# A helical minibinder against a GreA/GreB domain protein

The target was a Bacteroidota protein containing a transcription elongation factor GreA/GreB C-terminal domain.

Target sequence: MIQAAEQEIVLTTGIYDLIKDHVRRKKVTVEEEEVLKNQLKKAKQVTRKNLPLDVVTIDTKVTVKNKTTNQEEIYTLVAPDRAKRRNNTESILSTIGLALVGCKIGDVIHWNFNTEQKELEIVNVERLV

Starting design, 93 residues: SRELTEEEILDAIDEIEEQIELASKNPLRGKKKELEKFFAKSPEQILKLLDEKEFEKKAAEFEKTLSKEEKESFEAFKEDIIKILEKLRKKAQ

This is the structural model for those sequences.
């Protein structure tokens, strides 16, 4: 079962709109749709200037700890049209992007990735210029 | 016009495969293999889809197998594929 972060997520208005459109276009699972609609309802919308530096957003390098394997995983999240497998970037709208966006360092989430559920703790967020 | 590089074609295939994965999450779930067969099987297939008439023909053929709900999701998929093909087509100009 997917379990988003307990606290409200923080999104820029542009990212909020991007996620909302993605869900409206049915590009997420039924389970993801339910969770994401609730997350968007609770989300705090801010300008990029006011977005805290420890919050996951577009153009961030995010380190998570997989609580099941005790291993760290690193994701570079970019705009959907800039994500490329060959340069190891992930779309902010990919499964991992949707799971992490708007969350901050210290948040723990549960999310389904294909046939595997992961429990992830956000341990670092680095904005890329 | 210029010839498309292998890298450009493979990037387009990756983008199309991502759209197929996304479309397969909801009303089109269970149709991933069919979408791949129609739209993302090989570089030769992608080059044929640069012809807008060929794309529309294939899209219409696939659409005939869909329920009403699936057709709505397929329209969004078509728009995204068209954008990818247009971007690739412009690189060949």
């Amino acid at each position: 079962m997917i379990q988003a972060a307990e606290q409200e997520i923080v999104l820029t208005t542009g990212i909020y709109d991007l996620i909302k459109d993605h869900v409206r276009r049915k590009k997420v699972t039924v389970e993801e749709e339910e969770v994401l609609k609730n997350q968007l309802k609770k989300a705090k919308q801010v300008t990029r200037k006011n977005l805290p530096l420890d919050v996951v957003t577009i153009d961030t390098k995010v380190t998570v700890k997989n609580k099941t394997t005790n291993q760290e995983e690193i994701y570079t999240l970019v705009a959907p049209d800039r994500a490329k497998r060959r340069n190891n970037t992930e779309s902010i709208l990919s499964t991992i992007g949707l799971a992490l966006v708007g969350c901050k360092i210290g948040d723990v989430i549960h999310w389904n990735f294909n046939t595997e559920q992961k429990e992830l703790e956000i341990v670092n967020v680095e904005r890329l210029v | 016009s210029r010839e498309l590089t292998e890298e450009e074609i493979l990037d387009a295939i990756d983008e199309i495969e991502e759209q197929i994965e996304l479309a397969s999450k909801n009303p089109l779930r269970g149709k991933k293999k069919e979408l791949e067969k129609f739209f993302a099987k090989s570089p030769e297939q992608i080059l044929k889809l640069l012809d807008e008439k060929e794309f529309e023909k294939k899209a219409a053929e696939f659409e005939k197998t869909l329920s009403k709900e699936e057709k709505e999701s397929f329209e969004a998929f078509k728009e995204d594929i068209i954008k990818i093909l247009e971007k690739l087509r412009k690189k060949a100009q």

All structures and binding outcomes described here came from computation, not from measurement.

The starting design laid its first helix across a largely basic surface. Binder Glu7 and Asp11 formed salt bridges with target Arg86, as did binder Asp14 and Glu17 with target Arg85. Further along, binder Gln19 hydrogen-bonded to target Lys27, and binder Leu22 rested against target His22 and Lys27.

The binder's Lys25 lay over target Val28 and Thr29, pairing with Glu32 and hydrogen-bonding to Thr95. In the following loop, binder Asn26 met target Lys26 and the backbone of Val28. From helix 5, binder Asp80 paired with target Arg25 and Lys27.

## Leu22 to Ala and Glu79 to Ile

The first mutant combined Leu22 to Ala with Glu79 to Ile, and predicted binding was reduced. It could not be placed reliably on the target. Leucine had covered target His22 and Lys27, whereas the glutamate in helix 5 had only grazed target Arg25. Lost nonpolar packing or lost negative charge could have been responsible.

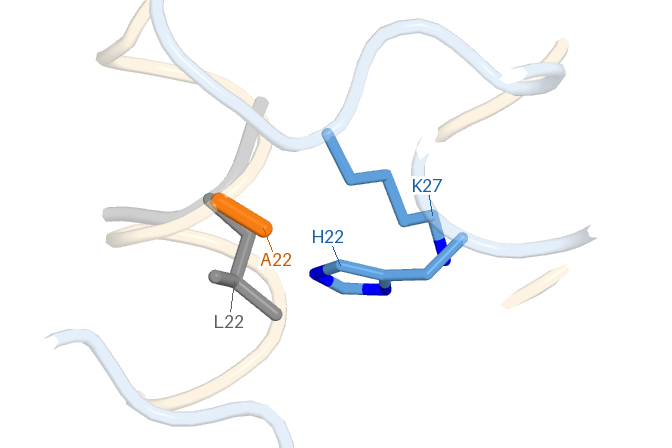
Leu22 to Ala, with the old side chain in gray, the new one in orange, and target His22 and Lys27 in blue. Dashes in these pictures mark polar contacts in a single prediction; a bond that most other predictions lack is treated as absent in the text.

## Glu17 to Leu and Lys25 to Tyr

Swapping Glu17 to Leu and Lys25 to Tyr was disfavored by the calculation. No dependable binding mode emerged. Both helix 1 residues had made salt bridges, to target Arg85 and Glu32 respectively, which neutral replacements could not reproduce. The starting design remained the parent sequence.

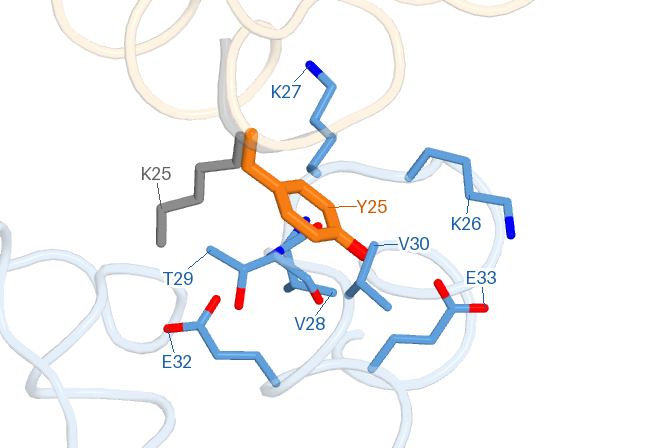
Lys25 to Tyr, superimposed on the parent's pose beside target Val28, Thr29 and Glu32.

## Glu18 to Phe

With the single swap Glu18 to Phe, predicted affinity increased greatly. The glutamate in helix 1 had made no lasting contact, while the phenyl ring settled against target loop residues Ser91, Leu93 and Ser94. Burial of nonpolar surface against the leucine probably explained much of the gain. Binder Asp14 also gained packing and a backbone hydrogen bond with target Arg85, although binder Gln19 lost its bond to target Lys27. This mutant became the parent sequence.

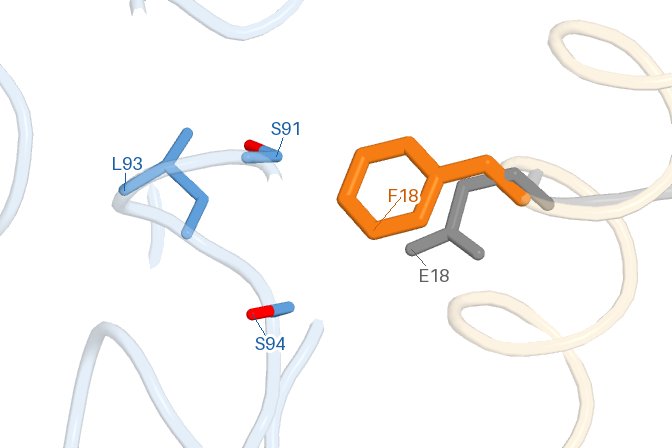
Glu18 to Phe, with target Ser91, Leu93 and Ser94.

## Asp11 to Trp and Lys25 to Thr

Asp11 to Trp together with Lys25 to Thr sharply reduced predicted binding. The mutant's position on the target was uncertain. In the parent sequence, the aspartate paired with target Lys84 and Arg86, and the lysine reached target Glu32. Tryptophan is bulky and uncharged, and threonine lacks both the length and the charge of lysine, so either swap may have loosened helix 1.

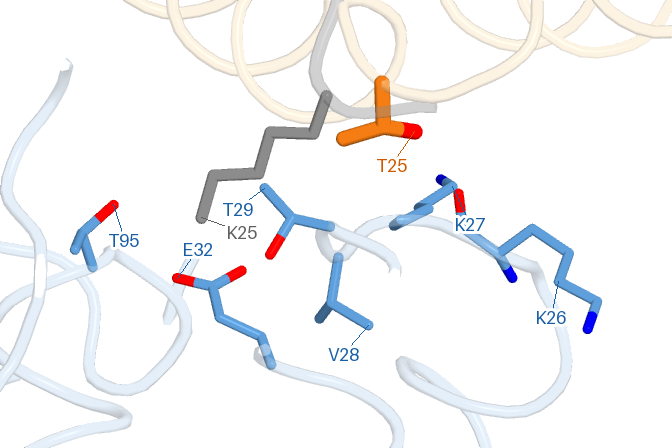
Lys25 to Thr, overlaid on the parent's pose near target Val28, Thr29, Glu32 and Thr95.

## Asp14 to Glu and Leu22 to Val

After the swaps Asp14 to Glu and Leu22 to Val, the modelled interface improved. Glutamate preserved the salt bridge, packing and backbone hydrogen bond with target Arg85, and valine stayed against target His22 and Lys27. Binder Lys25 gained packing on target Lys27. Such similar contacts suggested a subtle adjustment of fit, attributable to neither swap alone. Both were carried forward.

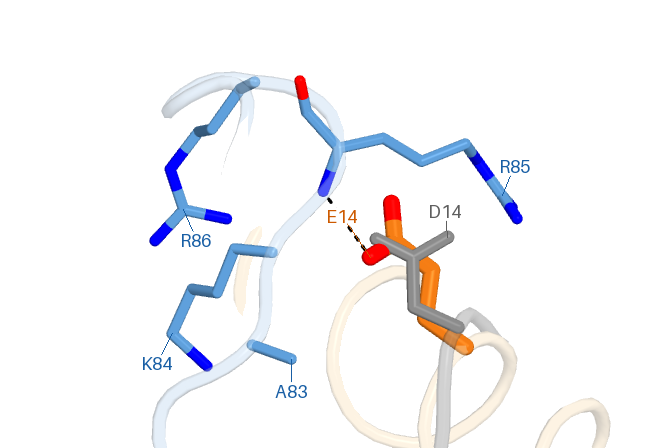
Asp14 to Glu, with target Ala83, Lys84, Arg85 and Arg86.

## Glu7 to Arg, Phe18 to Gln, Glu21 to Asp and Pro27 to Ala

A mutant bearing Glu7 to Arg, Phe18 to Gln, Glu21 to Asp and Pro27 to Ala was strongly disfavored by the calculation. Binder Arg7 put a positive charge beside target Arg86, where a salt bridge had been. Binder Gln18 gave up the ring's packing and merely brushed target Ala83. The other swaps removed faint contacts with target Asn114 and Lys26, leaving repulsion and loss of the ring as the likelier causes.

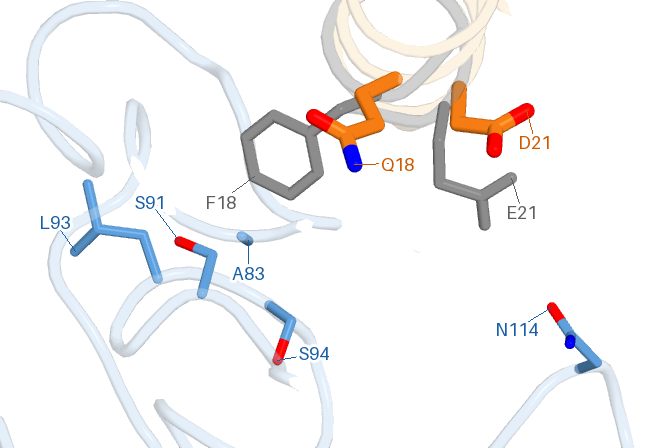
Phe18 to Gln and Glu21 to Asp, with target Ala83, Ser91, Leu93, Ser94 and Asn114.

## Leu35 to Met, Gln45 to Asn, Ser73 to Gln and Ala76 to Val

The combination of Leu35 to Met, Gln45 to Asn, Ser73 to Gln and Ala76 to Val improved predicted binding. Previously unengaged positions in helix 5 now reached target Arg25: the glutamine hydrogen-bonded to its backbone, and the valine packed against it. Binder positions 35 and 45, in helices 2 and 3, had no persistent target contact before or after. All four swaps entered the parent sequence.

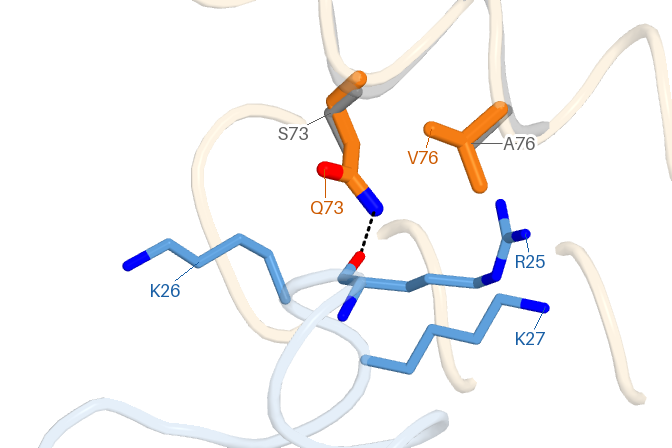
Ser73 to Gln and Ala76 to Val, with target Arg25, Lys26 and Lys27.

## Val76 to Ala

On reverting Val76 to Ala, predicted affinity decreased. Alanine scarcely reached target Arg25, against which valine had packed. This isolated a contribution from the valine, plausibly because its branched side chain covered the aliphatic part of the arginine. Valine was retained.

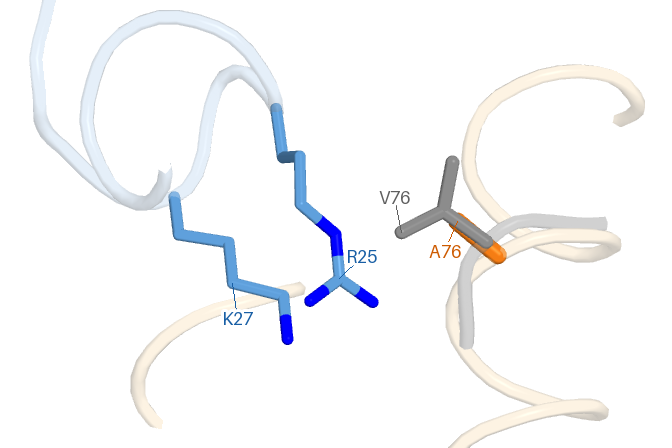
Val76 to Ala, with target Arg25 and Lys27.

## Gln19 to Glu, Val22 to Gln, Ser24 to Thr and Glu34 to Leu

With Gln19 to Glu, Val22 to Gln, Ser24 to Thr and Glu34 to Leu, the modelled interface deteriorated. Binder Gln19 had by then regained its hydrogen bond to target Lys27, and glutamate made this a salt bridge. Binder Gln22 kept the valine's packing partners and added a hydrogen bond to target His22. The other positions stayed out of steady contact. These apparent gains did not explain the result, though the cost of desolvating polar groups may have played a part.

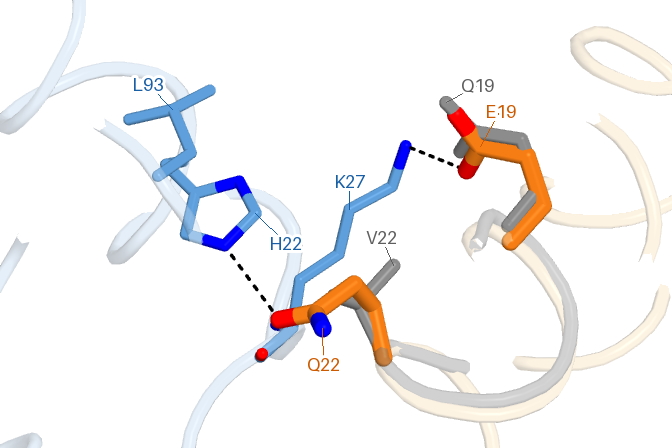
Val22 to Gln and Gln19 to Glu, with target His22, Lys27 and Leu93.

## Glu7 to Leu, Asp11 to Glu, Glu17 to Tyr and Glu21 to Asp

The helix 1 swaps Glu7 to Leu, Asp11 to Glu, Glu17 to Tyr and Glu21 to Asp lowered predicted affinity. Leucine still touched target Arg86 but could not pair with its charge, and binder Glu11 bridged only to target Lys84. Target Arg85 lost its salt bridges to binder positions 17 and 14, and a marginal contact with target Asn114 vanished. Poorer charge pairing along this basic stretch was the probable cause.

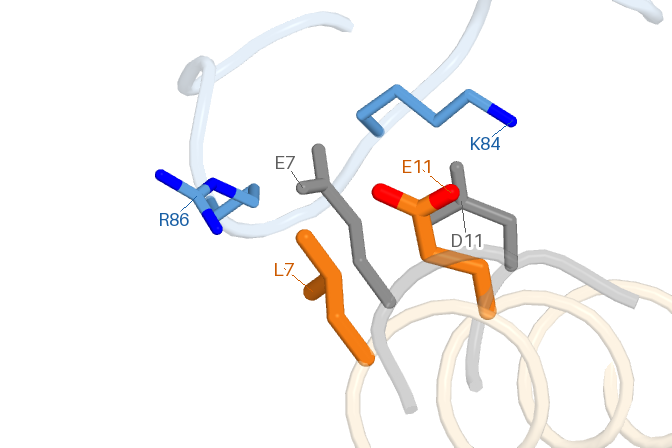
Asp11 to Glu and Glu7 to Leu, with target Lys84 and Arg86.

## Glu14 to Gln, Lys25 to Glu, Gln73 to Met and Asp80 to Gly

This mutant carried Glu14 to Gln, Lys25 to Glu, Gln73 to Met and Asp80 to Gly, and its predicted binding was greatly reduced. Without a trustworthy model of the complex, only the parent's contacts offered clues. The swaps removed acidic partners of target Arg85 and Lys27, along with the amide that bonded to the backbone of target Arg25. In the parent's pose, binder Glu25 would also have faced a like charge at target Glu32.

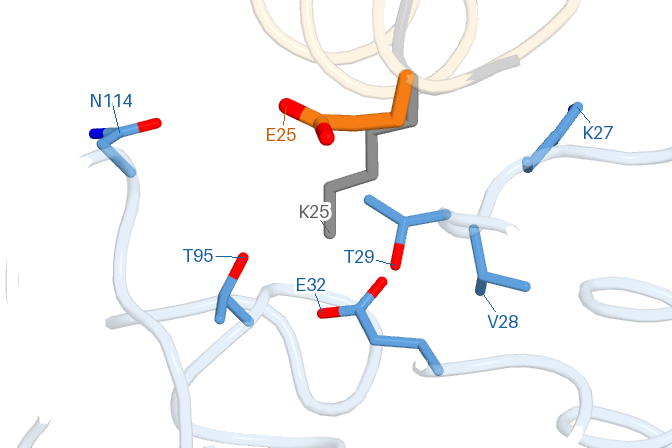
Lys25 to Glu, placed in the parent's pose near target Lys27, Val28, Thr29, Glu32 and Thr95.

## Phe18 to Tyr and Asn26 to His

When Phe18 to Tyr was paired with Asn26 to His, the modelled interface deteriorated markedly. Tyrosine only skimmed target His22, Ser91, Leu93 and Ser94, and binder Val22 lost its packing on target His22. The new histidine engaged more than the asparagine, by then only loosely in contact: it lay against target Lys26 and Val30 and hydrogen-bonded to Glu33 and the Val28 backbone. The tyrosine hydroxyl may have unseated the ring, but the histidine could also have shifted the binder.

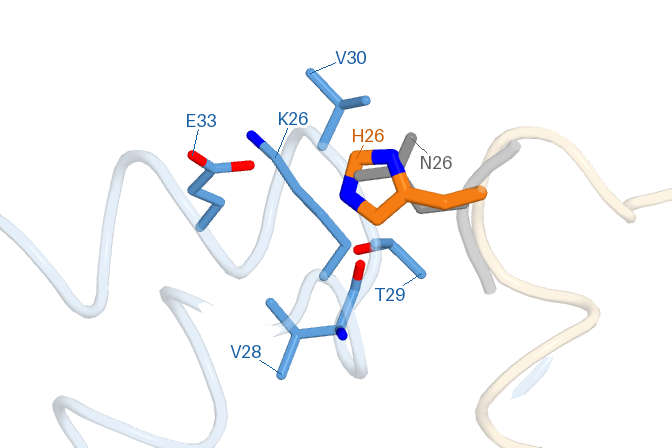
Asn26 to His, with target Lys26, Val28, Val30 and Glu33.

## Glu7 to Asp

Shortening Glu7 to Asp left predicted binding essentially unchanged. Aspartate still lay against target Arg86 but no longer formed the salt bridge. That particular ion pair therefore seemed dispensable, at least while the position stayed acidic. The parent sequence kept glutamate.

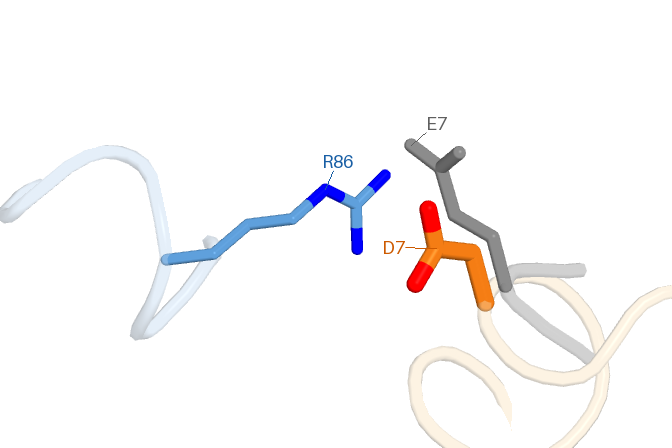
Glu7 to Asp, with target Arg86.

## Ile46 to Val and Thr65 to Met

Ile46 to Val with Thr65 to Met was neither favored nor disfavored by the calculation. These positions, in helices 3 and 4, made no stable target contact in either form. Elsewhere, binder Gln73 gained a hydrogen bond to the backbone of target Lys26, binder Lys83 approached the like-charged target Arg25, and binder Lys25 lost its packing on target Lys27. Neither swap was kept.

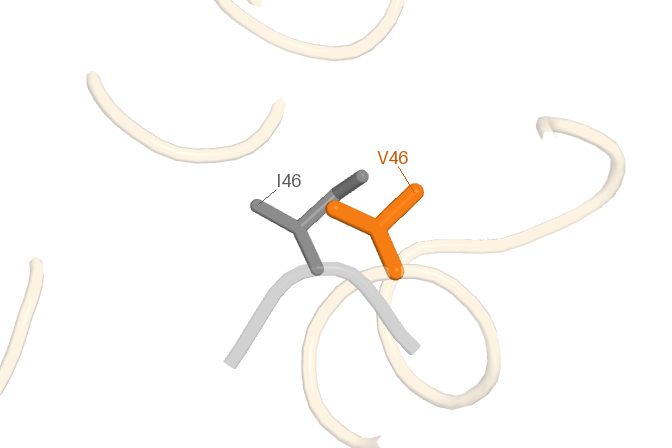
Ile46 to Val, with no target residue near enough to be drawn.

## Gly30 to Asp

For the loop swap Gly30 to Asp, predicted affinity stayed about the same. Neither residue engaged the target, suggesting that extra negative charge did little without a partner. Binder Gln73 picked up packing and a backbone hydrogen bond with target Lys26, to no evident benefit, and the parent sequence stood.

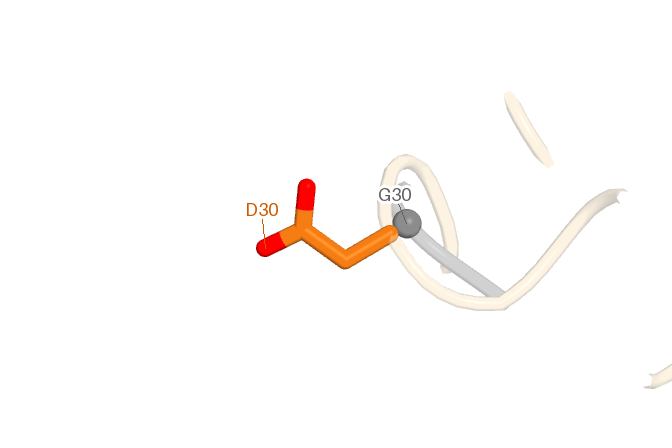
Gly30 to Asp, with no target residue close enough to show.

## Glu14 to His and Asp80 to Gln

Glu14 to His combined with Asp80 to Gln brought a large decrease in predicted affinity. The calculation found no convincing bound arrangement. The acids had tied helix 1 to target Arg85 and helix 5 to target Lys27, so their joint removal probably weakened separate parts of the interface at once.

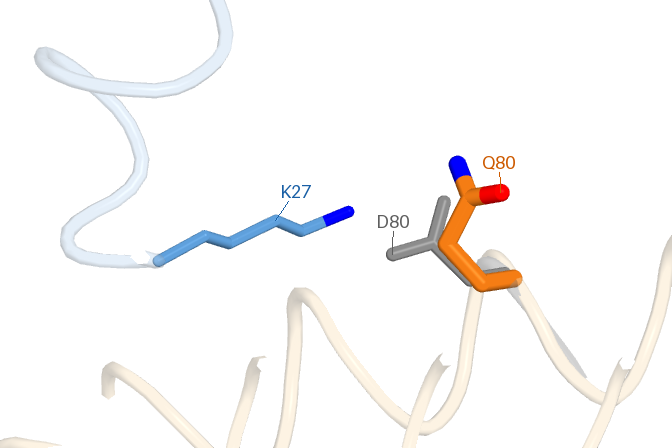
Asp80 to Gln, superimposed on the parent's pose beside target Lys27.

## The resulting design and the target's preferences

The best design combined Asp14 to Glu, Glu18 to Phe, Leu22 to Val, Leu35 to Met, Gln45 to Asn, Ser73 to Gln and Ala76 to Val. Its predicted binding was greatly improved over the start, and its interface was modelled with confidence.

Final sequence: SRELTEEEILDAIEEIEFQIEVASKNPLRGKKKEMEKFFAKSPENILKLLDEKEFEKKAAEFEKTLSKEEKEQFEVFKEDIIKILEKLRKKAQ

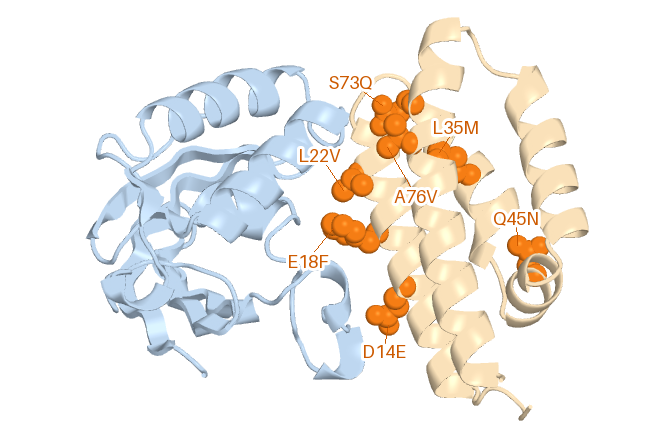
The final complex, with the target in pale blue, the binder in pale orange, and side chains that differ from the start as orange spheres.

The predictions favored a binder that combined charge complementarity with closely fitted nonpolar groups. Acids at binder positions 7, 11, 14 and 17 matched target Lys84, Arg85 and Arg86, while binder Glu79 and Asp80 paired with target Arg25 and Lys27. Binder Lys25 supplied the opposite charge for target Glu32.

The clearest single gain came from phenylalanine at binder position 18, against target Ser91, Leu93 and Ser94. Valine at position 76 was preferred to alanine beside target Arg25. Binder Val22, on target His22 and Lys27, and binder Gln73, bonded to the target backbone, were favored only as parts of combinations.

The calculation disfavored mutants that replaced the binder's Lys25, neutralized its interface acids, put arginine at position 7, or exchanged Phe18 for glutamine or even tyrosine, although each of these swaps came with others. Additional hydrogen bonds did not reliably improve predicted binding, and mutants altered only outside the interface left it about the same.